A helical minibinder for a Myxococcota sigma-70 region 2 domain protein

The binder covers a mostly helical surface of an RNA polymerase sigma-70 region 2 domain-containing protein from Myxococcota. On this surface, a nonpolar patch of leucine, valine, alanine and phenylalanine side chains is bordered by arginines, lysines and acidic residues. The 63-residue binder has three helices, and the second makes most of the starting contacts. All structures and binding effects described here come from computational prediction, with nothing measured.

Target sequence: MAASTHLPRLVRRWVRPEPIDVSSSLGGAGPRAPSPAAGHLTSREGAAPDTAIGLDLDDVYREHFAFVWRSVKRLGVRDASLDDVVQEVFVIVHRRLAEFEGRSSIRTWLFGIALRVARDHKRGAARKDTDGSVDPDTLQAPAPSPSDSMEKAEAVRLLYAILDEMEDERREVFVMAELEQMAMPDIAGMLGLNVNTAYARLRAARQTFESALARRRAQDEWRLR

Starting binder sequence: MLEKLYKKFPGNPELLALGIAVYASDVEQLEESGVELSEEEEEEIIEEELSRFAERWERRQRR

In silico complex, binder last:
Amino acid sequence: MAASTHLPRLVRRWVRPEPIDVSSSLGGAGPRAPSPAAGHLTSREGAAPDTAIGLDLDDVYREHFAFVWRSVKRLGVRDASLDDVVQEVFVIVHRRLAEFEGRSSIRTWLFGIALRVARDHKRGAARKDTDGSVDPDTLQAPAPSPSDSMEKAEAVRLLYAILDEMEDERREVFVMAELEQMAMPDIAGMLGLNVNTAYARLRAARQTFESALARRRAQDEWRLR
Amino acid sequence: MLEKLYKKFPGNPELLALGIAVYASDVEQLEESGVELSEEEEEEIIEEELSRFAERWERRQRR
């Protein structure tokens, strides 16, 4: 076991030094989230974000902006709409943070809000646009760094291409369980499912992902012939 | 790294697919963090996470 060096949490694998600056300095098509201070009129009038847990909005935004942005994107919201959808999520977070009771992690709670907003957005978009008009390249991850990042960018592109093929219900469970590593009881509670149903859906989502990957690898082999 | 994944999970297409998904997710999350890491540091972190993922998957298979 190679865990003798003090590794208090898995979080150390991607520690954010300054949550506010990450996307703006490296962004190609990355998020354009407003900073918490940029959108404010010095909010001394409204209810201060005073939850039973003591969280305030600025801390939540700074710590979890990237998580929310990533979550919305993985739920299938197109790049052109990400900024608007993420802003709506944080508007709702602002209004409801006092209701957060800590029965789940803050990330689980935030994901639940993101899921609702993303579903509503996709329902509206489907009514006005066809989903088939989305070019897979428009779902590209933020711009990568230098040359050896072509393999990394390809892996990220592959992930999103497969997520885009998945039915929404399977995509949602796959993202929560496999990519964000949420506990199955929390996932089941968020979706209004009993735990056994949630596990069955996760199994189906895994099979869908594996099948989609296998098809894409077979297509690549065919093209090389 | 993808080559290592193909070698790490031979004969188990579901585990391979999940490993690739975890790898891509880790790559994206590290880029979002903005922490400047050398290629070696990033690979080391990702390999450690993939090893932990594989251990969890093997436990599920045993009982």

Each round makes substitutions in the baseline, the best design up to that point, and is compared with it. Substitutions always refer to binder positions.

Round 1 combines Y6I, E14H and R52F, and predicted affinity is lower. In helix 1, Y6 lies against target R217, whereas isoleucine meets target L224. In helix 2, E14 only grazes target R206 and E210, while histidine hydrogen-bonds to E210. Position 52 has no lasting contact either way. The binder moves, gaining contact with target W222 but separating its L18 from R206. The new hydrogen bond is not enough to carry the set, and the starting design remains the baseline.

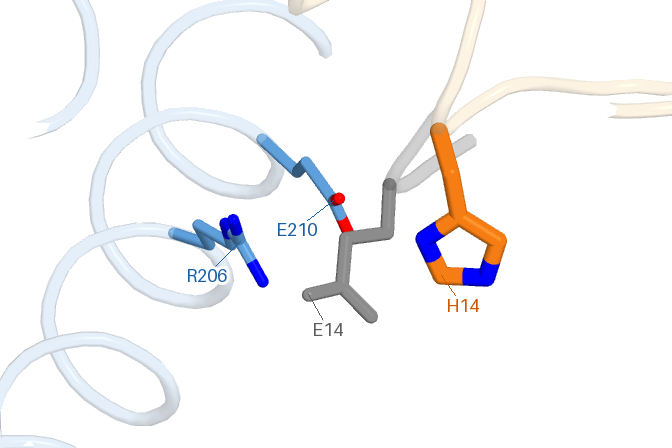
E14H near target R206 and E210, with the old side chain gray, the new one orange and target residues blue. Each close-up shows one of several predicted models, with close polar atoms joined by dashes; the discussion ignores those that don't recur across predictions.

With E3Y, A24Y and E32V in round 2, predicted affinity is much lower, and the binder cannot be placed reliably. In the baseline, E3 brushes target E151, A24 fits against target A155 and L159, and E32 forms a salt bridge with target R70. A tyrosine ring may be too large for the alanine's place, and valine cannot pair with arginine. Either could contribute, and all three substitutions are dropped.

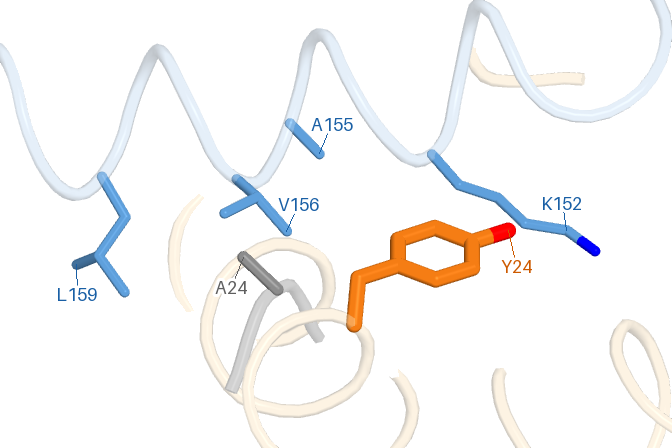
A24Y among target K152, A155, V156 and L159.

Round 3 introduces L2W and L16Q, giving higher predicted affinity. L2 lies against target E151 and hydrogen-bonds to it through the backbone. Tryptophan instead reaches target L158 and L213, nonpolar partners that suit its broad ring. L16 in helix 2 skims target R217, and glutamine makes no consistent contact. Elsewhere, binder Y6 gains a hydrogen bond to R217, and binder D26 and I45 meet target W14 and V11, respectively. The tryptophan is a plausible source of the gain, although it is not tested alone. Both substitutions enter the baseline.

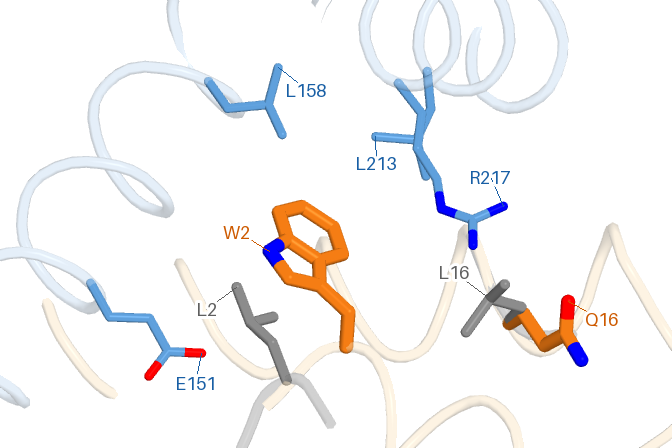
L2W and L16Q with target E151, L158, L213 and R217.

Y6W, A17G and S33D follow in round 4, and predicted affinity is far lower. Tryptophan gives up the hydrogen bond and close contact that Y6 has with target R217. Glycine removes the methyl group that A17 rests on target F209 and E210, and may also loosen helix 2. Position 33 goes from no regular contact to a faint one with target P8. The binder settles differently, its Q29 leaves target W14, and the set is discarded.

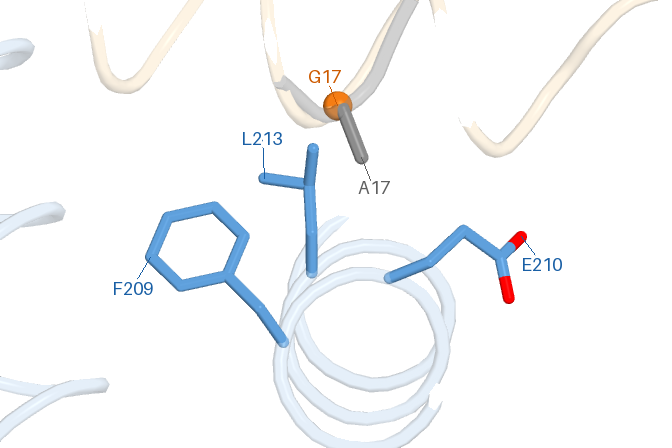
A17G beside target F209, E210 and L213.

Round 5 pairs E14N with E32I, for a lower predicted affinity. E14, which now lies against target R206, becomes an asparagine that hardly reaches target E210. Isoleucine at 32 trades the salt bridge to target R70 for contact with target A66 and W69. As the binder repositions, its L30 and I45 lose target W14 and V11. Removing acids next to arginines may cost more than the new nonpolar contact returns. Neither substitution is kept.

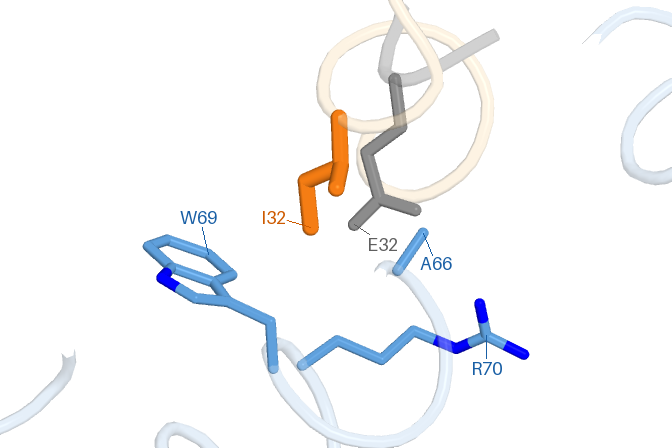
E32I with target A66, W69 and R70.

Round 6 changes helix 3 with E43Q, R56F and R60I. Predicted affinity is much lower, with no dependable model of the complex. In the baseline, E43 sits near the like-charged target D148, R56 hydrogen-bonds to target Q181, and R60 pairs with target E178 while lying close to target R206. The substitutions remove possible repulsions, but also put nonpolar groups where the arginines had polar partners, which may explain the result. The baseline is unchanged.

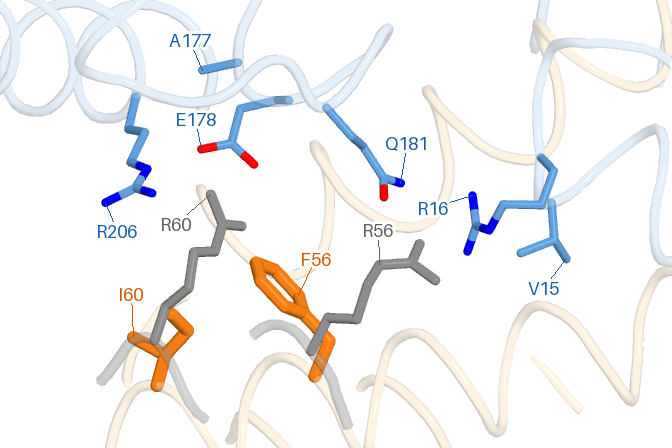
R56F and R60I, laid onto the earlier design's pose, with target V15, R16, A177, E178, Q181 and R206.

In round 7, V35I alone makes predicted affinity higher. This residue lies in the loop between helices 2 and 3, where valine touches target L10 and the slightly longer isoleucine touches target L7. The binder readjusts, bringing its M1, A24 and I45 against target A155, V156 and L10, respectively. Its E14, L18 and D26 lose contact with target R206, E178 and W14. The benefit may therefore come from better overall seating as much as from the added carbon. V35I is carried forward.

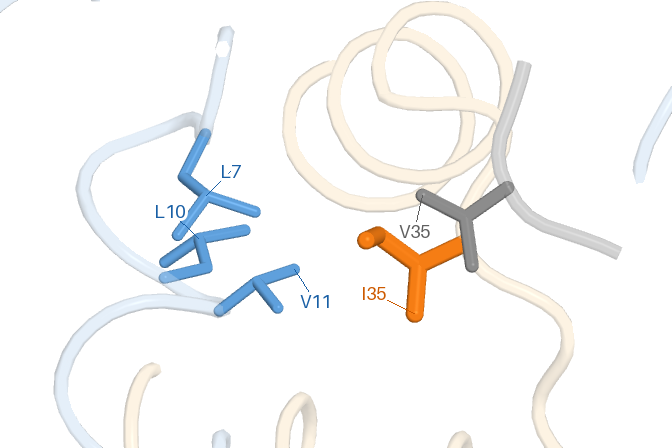
V35I near target L7, L10 and V11.

Round 8 tries A17S and L30I in helix 2, and predicted affinity is about the same. Serine keeps the alanine's contact with target E210, while position 30 switches from target L10 to W14. The binder slides, and its I45 also leaves L10. These conservative changes appear tolerated together, but neither is adopted.

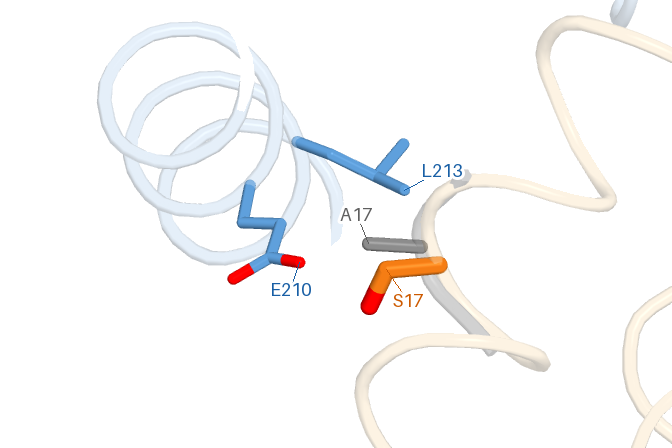
A17S next to target E210 and L213.

Round 9 brings E14W, E44G and R60W, and predicted affinity is lower by a wide margin. Tryptophan at 14 lies against target R206, which the glutamate only skirts. Tryptophan at 60 meets target Y199 in place of the salt bridge to target E178. Glycine removes the contact of E44 with target W14 and could destabilize helix 3. The binding position changes, and despite the new aromatic contacts the set is rejected.

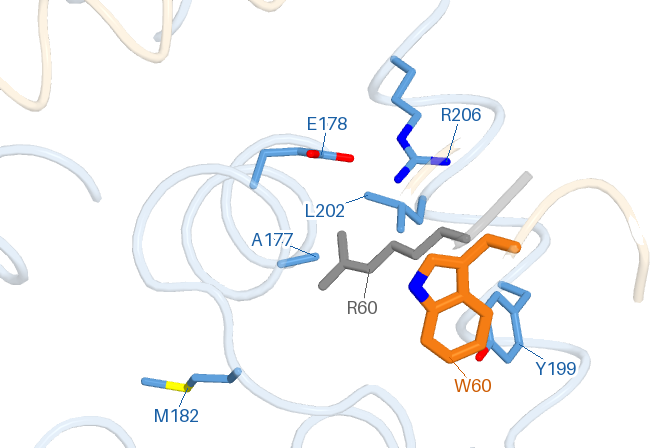
R60W with target A177, E178, M182, Y199, L202 and R206.

The single substitution E28W in round 10 leaves predicted affinity far lower and the binder's placement uncertain. From helix 2, E28 forms a salt bridge with target R74, hydrogen-bonds to target Y160 and lies along target R70. Tryptophan is bulkier and has no carboxylate, so crowding or the loss of these polar partners could be responsible. The glutamate stays.

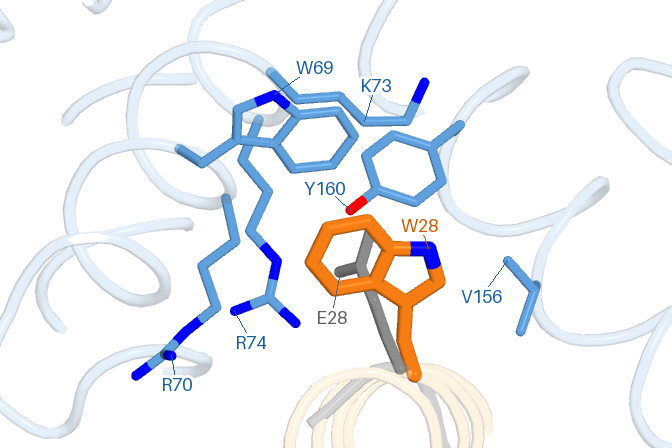
E28W among target W69, R70, K73, R74, V156 and Y160.

For P13Q, E14T and I45N in round 11, predicted affinity is lower. Position 13 remains only marginally in touch with target E210, and threonine at 14 gains a hydrogen bond to that residue. I45 in helix 3 nestles against target L10 and W14, but the polar asparagine holds neither, and the binder is displaced. That lost nonpolar contact may outweigh the hydrogen bond. None of these is retained.

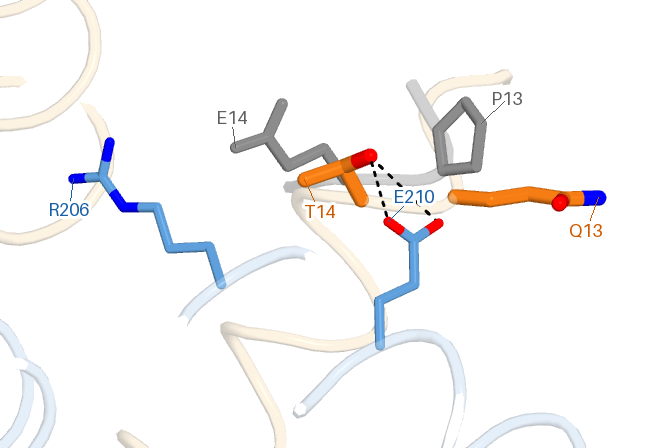
E14T and P13Q near target R206 and E210.

Round 12 combines A21Y, Y23H and I45L. Predicted affinity is much lower, and no trustworthy binding arrangement emerges. In the baseline, A21 sits against target F174 and F209, Y23 against target A155, and I45 against target L10 and W14. Replacing a tucked-in methyl group with tyrosine is the largest change in size and a likely cause, though the other two cannot be excluded. The set is dropped.

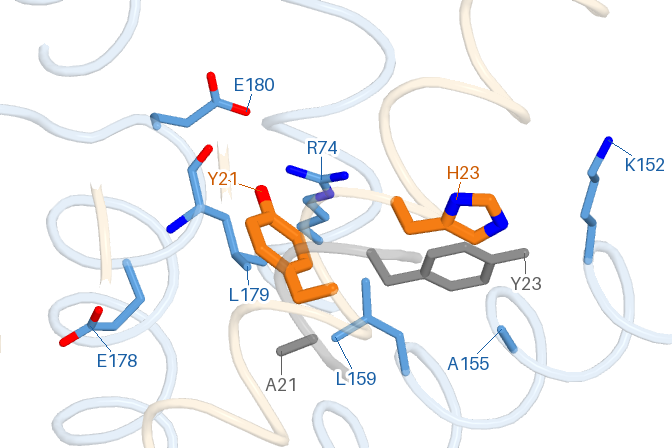
A21Y and Y23H, laid onto the earlier design's pose, with target R74, K152, A155, L159, E178, L179 and E180.

Round 13 makes only E43N, and predicted affinity is essentially unchanged. Asparagine removes the negative charge near target D148 and hydrogen-bonds to target K152. Binder E14 also gains a salt bridge to target R206 and binder L18 regains target E178, while binder A24 loses target V156. The contacts do not explain why this brings no advantage. The baseline keeps E43.

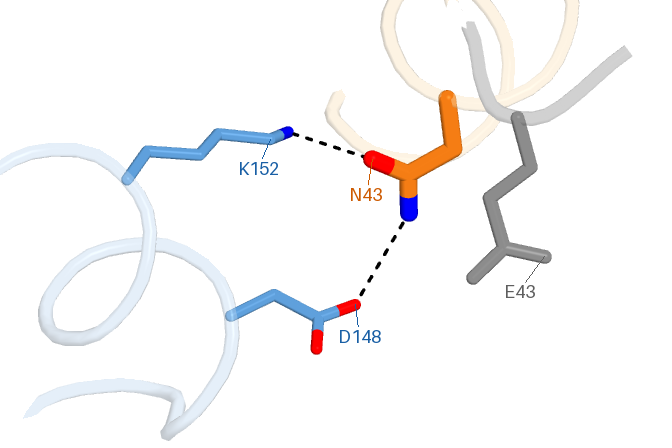
E43N with target D148 and K152.

In round 14, E28A gives a far lower predicted affinity. Alanine touches target V156 but has none of the glutamate's interactions with target R70, R74 and Y160. The binder moves, and new contacts by its E14 and L18 come with losses at M1 and A24. Since a small replacement and a large one both fare badly here, the carboxylate itself probably matters. E28 is retained.

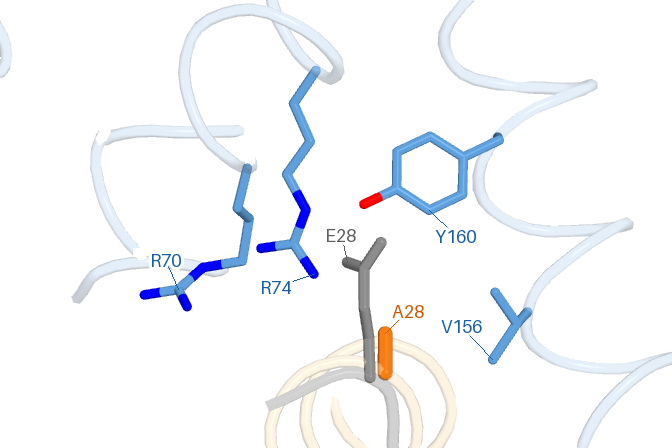
E28A with target R70, R74, V156 and Y160.

Round 15 applies I20V, L30I and R60S, and predicted affinity is higher. Valine preserves the contact of position 20 with target L213, while position 30 lets go of target L10. Serine gives up the salt bridge to target E178, but replaces a positive charge beside target R206 with a hydrogen bond to it. Binder L18 gains target F209, and binder E28 leaves target R70. A small polar group may suit position 60 better than arginine or the nonpolar residues tried earlier, although its effect is not isolated. All three join the baseline.

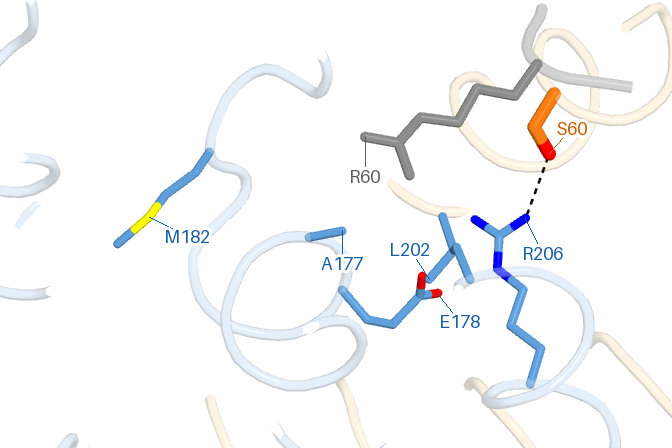
R60S with target A177, E178, M182, L202 and R206.

With E39D and E49R in helix 3, round 16 has much lower predicted affinity. Aspartate behaves like E39, pairing with target K152 while staying near target D148. E49 forms salt bridges with target R9 and R13, whereas arginine loses them and only brushes target Q181. The binder shifts, separating its L18 and Y23 from target F209 and K152. Charge reversal beside the target's arginines is the likelier cause, and neither substitution is kept.

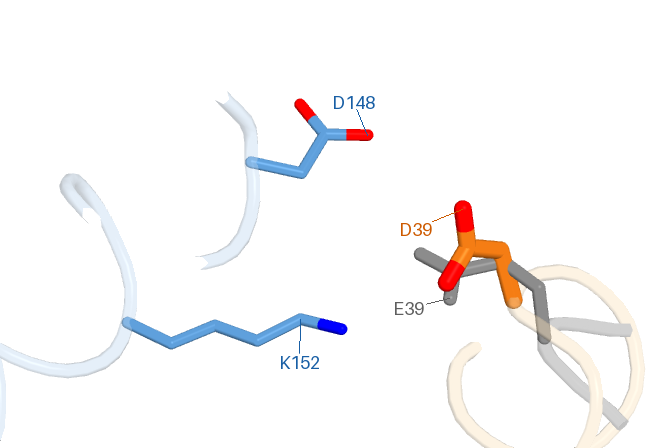
E39D with target D148 and K152.

The best design overall is that of round 15, carrying L2W, L16Q, I20V, L30I, V35I and R60S. Its predicted affinity is much higher than that of the starting design, and its interface is modelled with confidence.

Final binder sequence: MWEKLYKKFPGNPELQALGVAVYASDVEQIEESGIELSEEEEEEIIEEELSRFAERWERSQRR

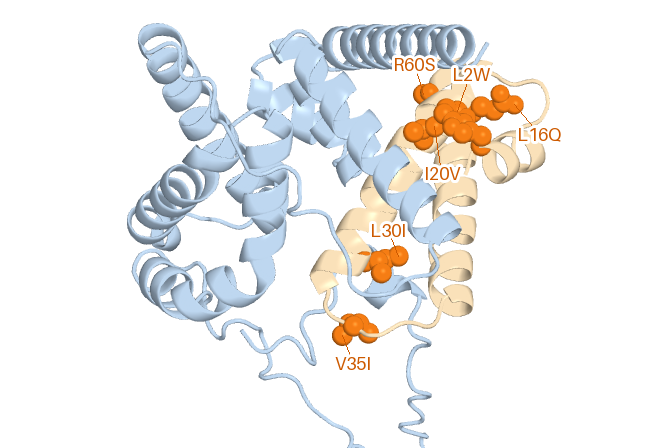
The final complex, with the target pale blue, the binder pale orange and side chains that differ from the start as orange spheres.

Against this target, the predictions favor a close-fitting helix 2 flanked by acidic side chains. The clearest requirement is binder E28, facing target R74 and Y160. Glutamates at binder positions 32 and 49, facing target R70 and R9/R13, also appear valuable, and those at 39 and 42 pair with target K152. The nonpolar patch is best met by small residues at binder positions 17, 21 and 24, with L18 against target F174 and F209 and V20 against target L213.

Around the edges, the predictions favor isoleucine at binder position 35. With less certainty, they also favor tryptophan at 2 near target L213, isoleucine at 45 against target W14, and serine at 60 beside target R206. They argue against removing the carboxylate at 28 and, on the evidence of combined substitutions, against aromatic rings at 21 or 24, glycine within the helices, nonpolar replacements along the charged stretch at the end of helix 3, and positive charge at 49.